# Side-chain edits in a minibinder against adenylate kinase

Target, adenylate kinase: MKKLLIMGPPGAGKGTQAKILAEKYSLIHLSTGDILRGEISKKTDTGQEAQSYMDAGNLVPDNVLLSMMESTLTELQNSGIILDGFPRTIPQAKGLNDIFEKLNSKINHVLNIHVEESKLIKRLIERAQNSGRKDDTEEVIIKRQKVYTELTAPLINFYKNEIIQIDGDGTIDQVTQRILEYI

Starting binder, 72 residues: GEEERRRLSEIFYRLLEEVWRVMKGHPDKERAKEMLPGFLMFLDIMEEAIDRGDFEEAQKKADEIELALRNA

Computed backbone of the complex, before any changes:
């Protein structure tokens, strides 16, 4: 069964593609939000711990996130999956690899959807204008993208043997067809 | 519906900007680098909730981001 990660900066269209791929290949689309909601609604020890951190105004530590991830992935080990929005750090990525090793599985592909920076900035400017923000500037959006790029670049290198670079320019269908050429 | 989606989208972009500003201005640059991925995860969760129309969850996540910013 396929175990996929999907990555991309804001505005790259990764969530849309994740949903399309999940439907086409009968994969379970997992986001960090889905996992948190599931653990909290089931009132698991780790879900209650995560909620306690958030209630206190703290970020959820990696060990808590990885415990919830391990529980969910173990439950779904016989299913195809596509992970969206996790991992976001090297410690999380190492922990995720450890989980798959325990399950005698591995991540098959890491889909990195990229768009040329100038086009990505245009998409984000348009999205900000549609949300009613009057004071966003191209300079502010460029700075935000650079911070995001610096944080995510190590993951691209960490996954260099699994990564598939997908040009995210074009229609939704064009991008989907590019992905389907590799998987 | 649509009015609530628009209001929460405005909050989302305000929070994204505030996270960036707080992290850039943070007196402990190494701690800021450690915290930023967690804030981006919360923002992703909020955006997903807005996109699927779960505005109660989106508002709850917004409140959690604001509280985490005060603790940053």
């Amino acid at each position: 069964m396929k175990k996929l990660l999907i990555m991309g900066p804001p505005g790259a269209g990764k969530g849309t593609q994740a949903k399309i791929l999940a439907e086409k290949y009968s994969l379970i689309h997992l986001s960090t939000g889905d996992i948190l909601r599931g653990e909290i609604s089931k009132k698991t020890d780790t879900g209650q711990e995560a909620q306690s951190y958030m209630d206190a105004g703290n970020l959820v530590p990696d060990n808590v996130l990885l415990s919830m991830m391990e529980s969910t992935l173990t439950e779904l080990q016989n299913s195809g999956i596509i992970l969206d929005g996790f991992p976001r750090t090297i410690p999380q990525a190492k922990g995720l690899n450890d989980i798959f090793e325990k399950l005698n599985s591995k991540i098959n592909h890491v889909l990195n959807i990229h768009v040329e920076e100038s086009k990505l900035i245009k998409r984000l400017i348009e999205r900000a204008q549609n949300s009613g923000r009057k004071d966003d500037t191209e300079e502010v959006i460029i700075k935000r993208q650079k911070v995001y790029t610096e944080l995510t670049a190590p993951l691209i290198n960490f996954y260099k043997n699994e990564i598939i670079q997908i040009d995210g320019d074009g229609t939704i269908d064009q991008v989907t067809q590019r992905i389907l050429e590799y998987i | 519906g649509e009015e609530e989606r628009r209001r929460l989208s405005e909050i989302f972009y305000r929070l994204l900007e505030e996270v960036w500003r707080v992290m850039k201005g943070h007196p402990d640059k190494e701690r800021a680098k450690e915290m930023l991925p967690g804030f981006l995860m919360f923002l992703d969760i909020m955006e997903e909730a807005i996109d699927r129309g779960d505005f109660e969850e989106a508002q709850k996540k917004a409140d959690e981001i604001e509280l985490a910013l005060r603790n940053a």

The binder met its target with three helices. Helix 1 lay against target Ala128, Lys143, Arg144 and Val147. Helix 2 placed hydrophobic side chains on target Met54, Leu59 and Val60 and paired an aspartate with target Arg88, while helix 3 reached target Arg37 and the loop around target Gly57. All structures and binding effects here were computed rather than measured, and may be mistaken.

Each mutant was built on and compared with the baseline, the best design up to that point. Residues belong to the binder unless labelled as the target's.

## R6T, M41Q and L67H

Together, R6T, M41Q and L67H seemed to diminish predicted affinity. Met41 had rested against target Thr32 and Leu65, whereas the more polar glutamine kept only the leucine contact. His67 retained target Gly57 but lost target Ala56, and position 6 had no stable partner in either form. The binder also shifted, separating Phe42 from target Val60 and Met35 from target Leu59. Poorer packing was a plausible cause, and the starting design remained the baseline.

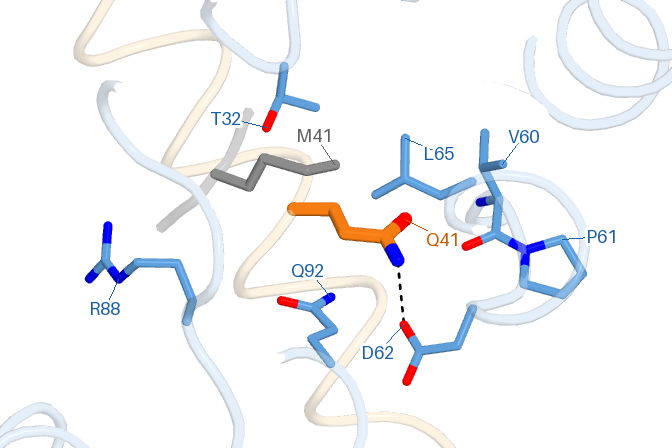
M41Q near target Thr32, Leu65 and Arg88, with the old side chain in gray, the new one in orange and target residues in blue. In every panel, a dashed line is a polar contact in that particular model; the discussion ignores those that don't recur across predictions.

## E17D, L36P and E47D

Predicted affinity following E17D, L36P and E47D turned out lower. The mutant could not be placed reliably, leaving its contacts unknown. In the baseline, Leu36 had touched target Val147 and Leu151, Glu17 had lain against target Arg144, and Glu47 had formed a salt bridge with target Arg127. Proline may have distorted helix 2, and the shorter acids may have fallen short of their partners.

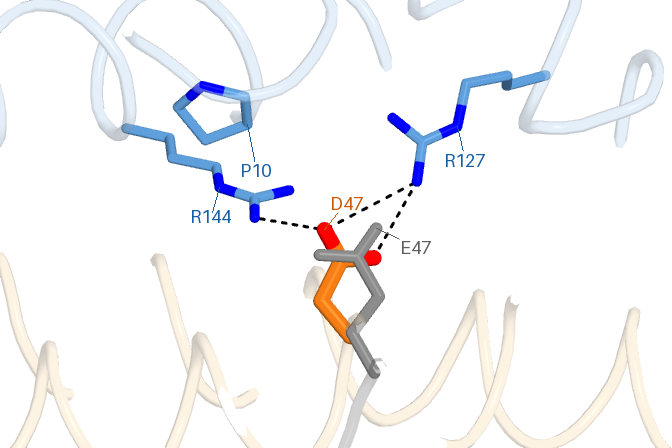
E47D with target Pro10, Arg127 and Arg144.

## Y13R, E17A and W20F

The Y13R, E17A and W20F mutant was predicted to bind far more strongly. Tyr13 had contacted target Arg127 and Ala128; arginine kept the latter, reached target Thr137 and hydrogen-bonded to target Ser131. Ala17 removed a negative charge from beside target Asp136 and touched target Val140. Phe20 kept the tryptophan's contacts with target Lys143 and Val147 and added target Val140 and Arg144.

Relief of repulsion and closer hydrophobic packing could both have contributed, although no edit was tested alone. All three entered the baseline.

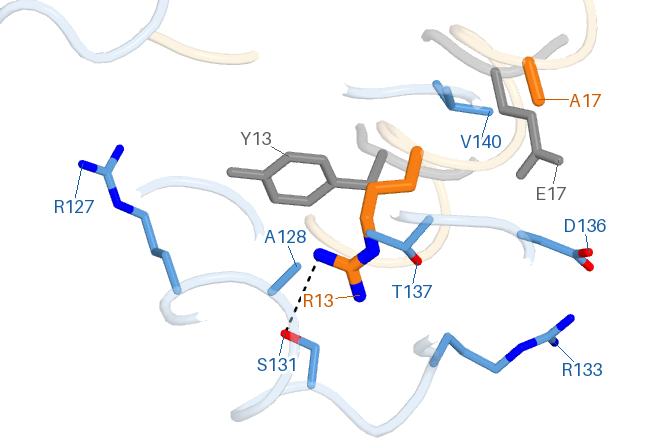
Y13R and E17A with target Ala128, Ser131, Asp136, Thr137 and Val140.

## R13W, F39Y and I45S

The modelled interface for R13W, F39Y and I45S was likely worse than the baseline's. Trp13 reached target Ile141 but gave up the hydrogen bond to target Ser131. Tyr39 stayed on target Leu59, while the small, polar Ser45 lost the isoleucine's contact with target Gly33. Phe42 also parted from target Leu59 and Val60, suggesting that helix 2 sat less snugly.

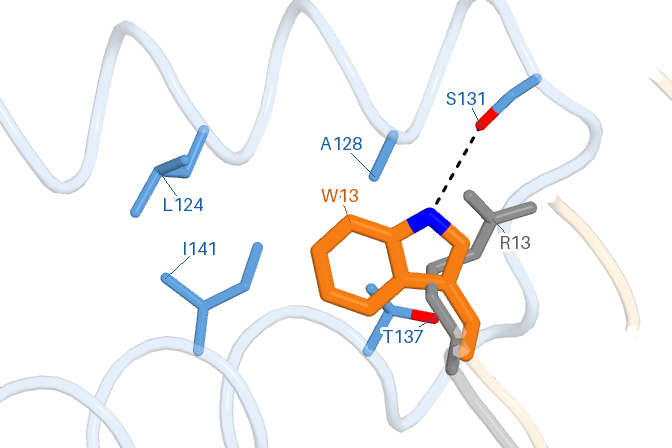
R13W with target Ala128, Ser131, Thr137 and Ile141.

## F12R, A17D and D44L

The predictions marked F12R, A17D and D44L as strongly affinity-reducing in combination. No dependable binding arrangement emerged, but the baseline suggested electrostatic reasons. Leu44 could not replace the aspartate's salt bridges to target Arg88 and Arg144. Arg12 put a positive charge where phenylalanine had touched target Arg144, and Asp17 put a negative one where alanine had met the hydrophobic target Val140.

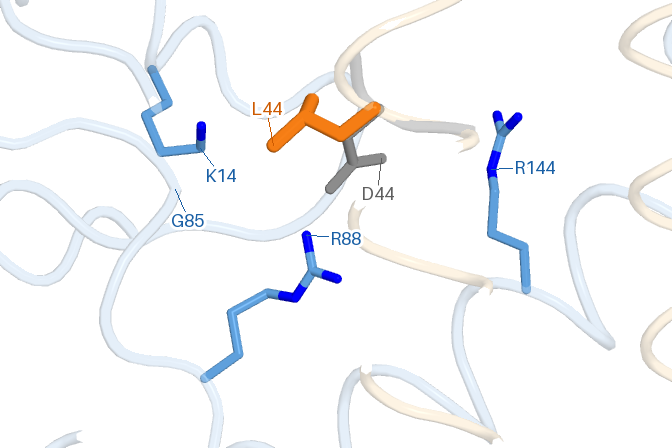
D44L with target Lys14, Gly85, Arg88 and Arg144.

## D44E, E64Y and A68Y

Against the baseline, the D44E, E64Y and A68Y mutant roughly tied on predicted affinity. Glu44 kept the salt bridge to target Arg88 and exchanged target Arg144 for target Lys14, but approached the like-charged target Asp84. Tyr64 extended beyond target Met54 to target Gly57 and Asn58, hydrogen-bonding to the latter's backbone. Tyr68 covered the same loop, which alanine had only grazed.

Arg13 meanwhile lost target Ser131 and Thr137, so gains and losses may have cancelled. The edits were not retained.

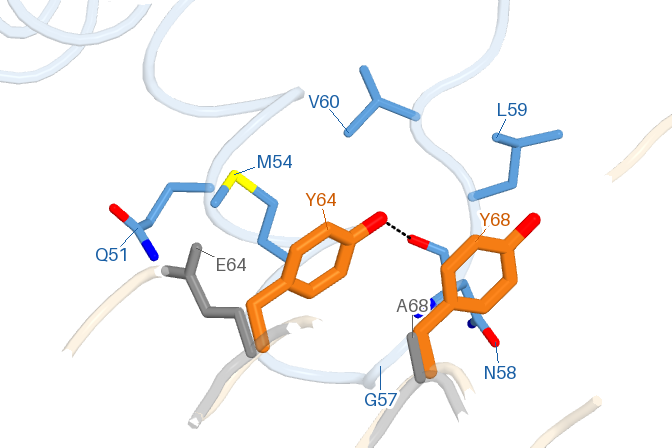
E64Y and A68Y with target Met54, Gly57, Asn58 and Leu59.

## R13E, R52M and E57L

R13E, R52M and E57L appeared to weaken computed binding. Glu13 only brushed target Ala128 and Ser131, losing the arginine's packing and hydrogen bond. Leu57 still touched target Arg37 but could no longer pair with its charge. Met52 removed a positive charge from near that same arginine, which apparently did not offset these losses.

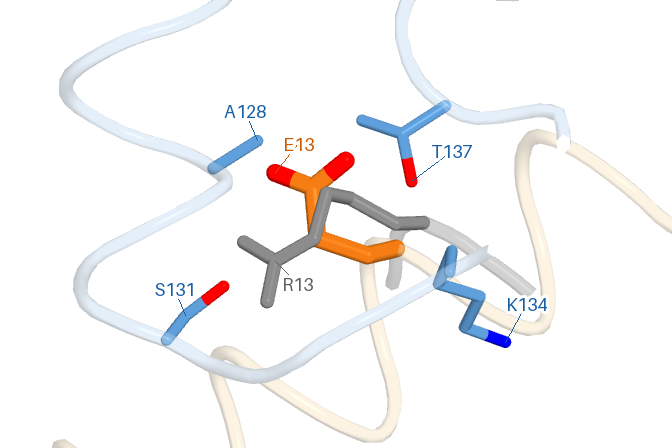
R13E with target Ala128, Ser131, Lys134 and Thr137.

## M41W, A68Y and N71L

Modelled affinity following M41W, A68Y and N71L turned out much lower. The binder adopted a different pose. Whereas Met41 had fitted among target Thr32, Leu65 and Arg88, tryptophan met target Met7, Lys14, Asp84, Gly85 and Leu151. Tyr68 ended up skimming target Thr32, and Leu71 lay on target Met54, without the asparagine's hydrogen bonds to the backbone of target Ala56 and Gly57.

Because A68Y had appeared earlier without a net penalty, the bulky tryptophan and the lost hydrogen bonds were the likelier causes.

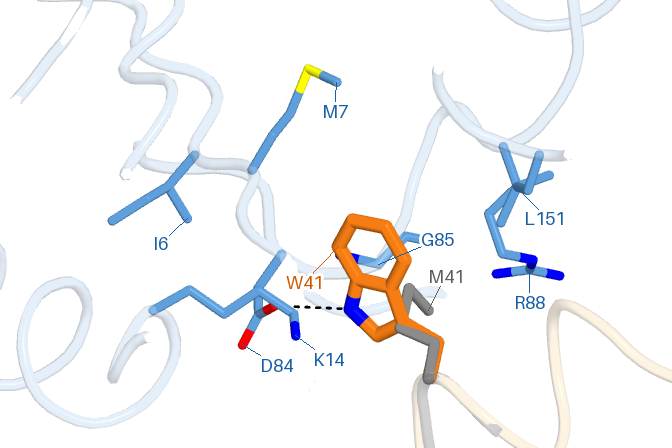
M41W with target Met7, Lys14, Asp84, Gly85 and Leu151, the old binder being overlaid on the new pose.

## R13I, L40Q and D44L

The R13I, L40Q and D44L mutant was expected to bind far less strongly. Ile13 kept target Ala128 and Thr137 but lost the hydrogen bond to target Ser131, and position 40 made only marginal contact before and after. Leu44 forfeited the salt bridges to target Arg88 and Arg144 with little packing in return. Depriving these arginines of a countercharge was plausibly the main cost.

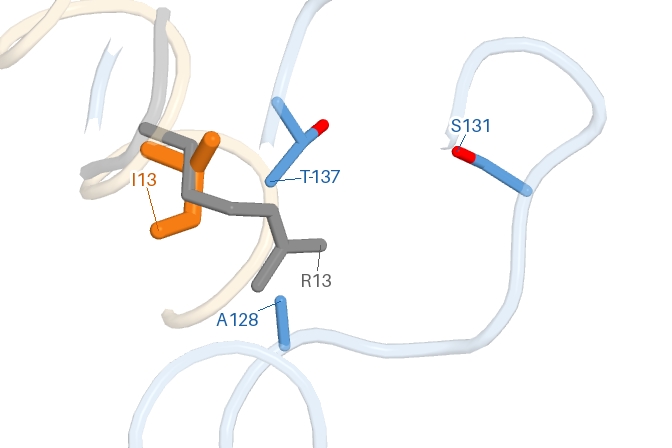
R13I with target Ala128, Ser131 and Thr137.

## D44N, E47Q and L67H

With D44N, E47Q and L67H, the computed interface was likely much worse than the baseline's. The binder's placement was too uncertain to assign contacts. Asp44 had paired with target Arg88 and Arg144, Glu47 with target Arg144, and Leu67 had rested on target Gly57. The two amides preserved approximate shape while removing charge, which pointed to an electrostatic loss, though His67 may have contributed.

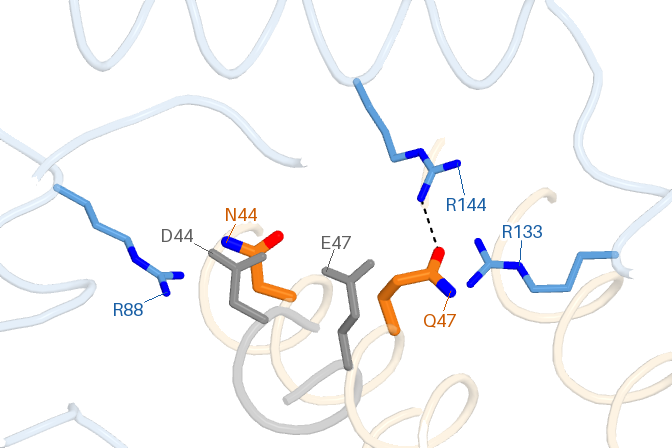
D44N and E47Q with target Arg88, Arg133 and Arg144.

## R13Y, K24D and E64F

The predictions classed R13Y, K24D and E64F as jointly affinity-enhancing. Lys24 had lacked a stable partner, whereas aspartate formed a salt bridge with target Lys143. Phe64 kept the glutamate's contact with target Met54 and spread over target Gly57, Asn58 and Leu59. The restored Tyr13 lay on target Thr137 and Ile141, giving up target Ala128 and Ser131.

Complementary charge and broader aromatic packing probably outweighed the lost hydrogen bond. This mutant became the baseline.

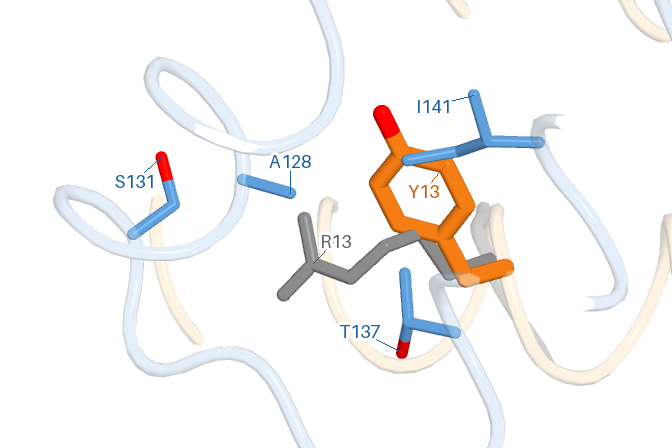
R13Y with target Ala128, Ser131, Thr137 and Ile141.

## M35Q, F64Y and L67A

The M35Q, F64Y and L67A mutant drew about level with the baseline on predicted affinity. Gln35 touched target Leu59 as methionine had, while Ala67 largely withdrew from target Gly57. Tyr64 traded packing against target Gly57 and Leu59 for a hydrogen bond to the backbone of target Asn58. Elsewhere, Asp51 gained a salt bridge to target Arg127 and Glu57 lost its bridge to target Arg37. These exchanges seemed to balance, and the baseline stood.

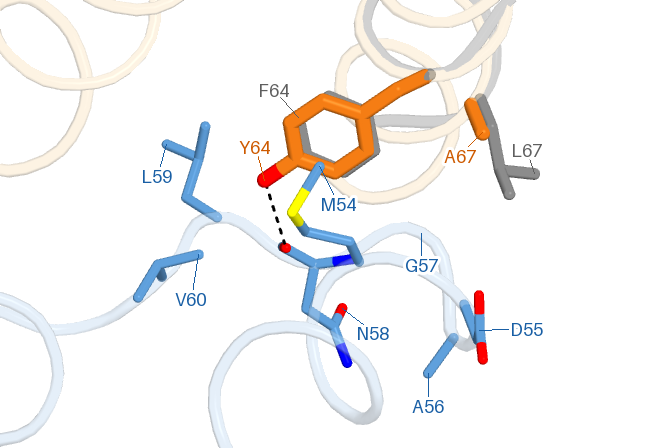
F64Y and L67A with target Met54, Gly57, Asn58 and Leu59.

## A17L, D44I and N71F

A17L, D44I and N71F seemed to diminish predicted affinity sharply. No reliable complex was obtained. Isoleucine removed the charge facing target Arg88 and Arg144, and phenylalanine could not reproduce the hydrogen bonds from Asn71 to the target backbone. Leucine may also have been too large where Ala17 had met target Val140.

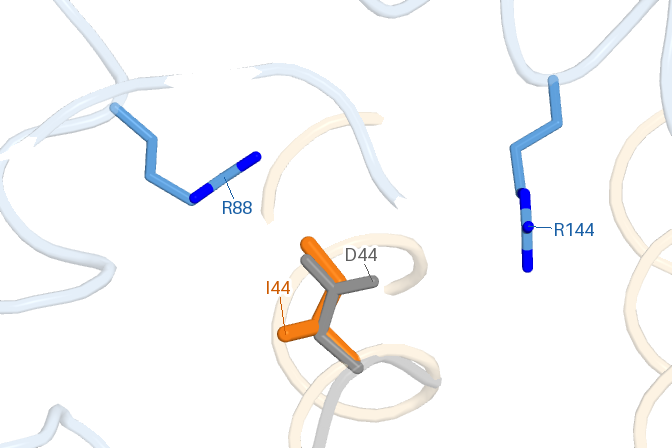
D44I with target Arg88 and Arg144.

## L16V, F39Y and E48H

Computed affinity after L16V, F39Y and E48H came out lower. The shorter Val16 kept target Val140 but lost target Arg144, and neighbouring Ala17 slipped off target Val140. Tyr39 preserved the contact with target Leu59, while His48 lost the glutamate's faint touch on target Ser31. Looser packing of helix 1 offered one explanation. F39Y had also appeared in an earlier weaker mutant, but its own contacts showed no reason for a penalty.

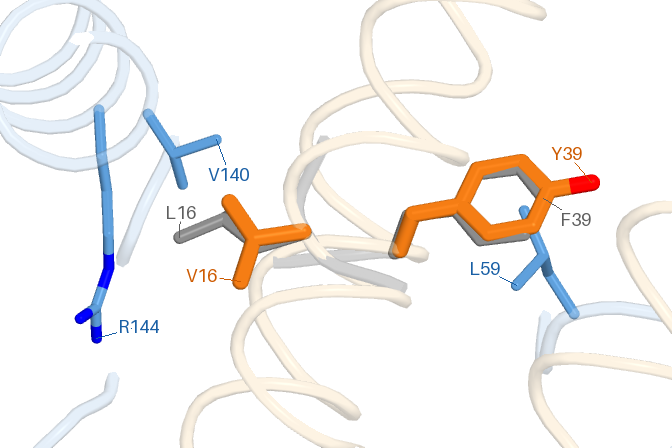
L16V and F39Y with target Leu59, Val140 and Arg144.

## L16Q, F42L and E47D

The L16Q, F42L and E47D mutant probably bound much less strongly, as modelled. Phe42 had filled a hydrophobic patch of target Leu36, Met54, Leu59 and Val60, whereas leucine scarcely reached target Leu59. Position 47 switched its salt bridge from target Arg144 to target Arg127. Gln16 kept the leucine's partners and added a hydrogen bond to target Arg144, yet Phe12, Tyr13 and Ala17 each lost packing. The vacated patch was a likely contributor, though its effect was not isolated.

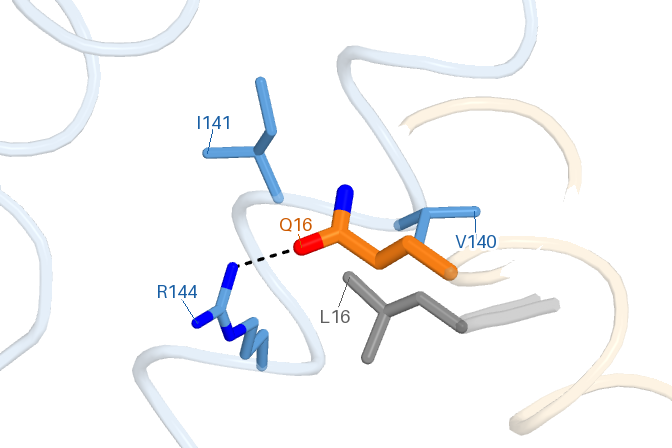
L16Q with target Val140, Ile141 and Arg144.

## The resulting design and the target's preferences

The best design overall was the baseline established by R13Y, K24D and E64F: GEEERRRLSEIFYRLLAEVFRVMDGHPDKERAKEMLPGFLMFLDIMEEAIDRGDFEEAQKKADFIELALRNA

It differed from the start by E17A, W20F, K24D and E64F, position 13 having returned to tyrosine. Its interface was modelled with confidence, and its predicted binding was far better than that of the start.

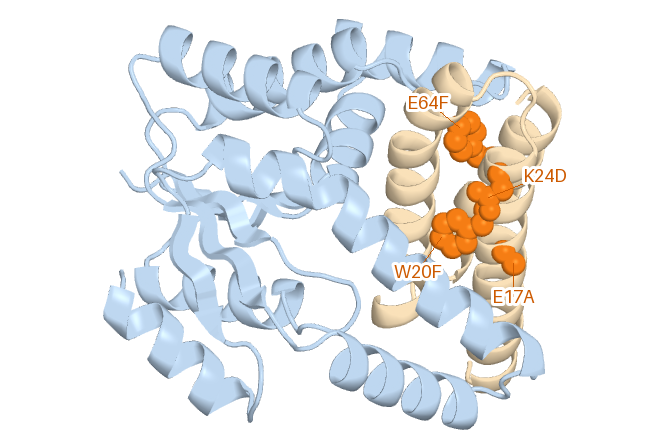
The whole final complex, with the target in pale blue, the binder in pale orange and side chains differing from the start as orange spheres.

The predictions most consistently favored an acid at position 44, facing target Arg88 and nearby basic residues. Glutamate appeared tolerable in place of aspartate, whereas every mutant with a neutral residue there fared far worse, always alongside other edits. Acids at positions 24, 47 and 57 complemented target Lys143, Arg144 and Arg37, respectively.

Around these charges, the predictions favored closely fitted hydrophobic side chains: Phe42 and an aromatic residue at 64 near target Met54, flexible Met41, and Ile45 against target Gly33. On helix 1, they favored Leu16, a small Ala17 and Phe20 around target Val140, with tyrosine or arginine at 13. Asn71 supplied hydrogen bonds to the target backbone. The changes they chiefly argued against were neutralizing position 44, placing an acid at 13 or 17, shrinking 42 or 45, enlarging 41 and introducing proline into helix 2.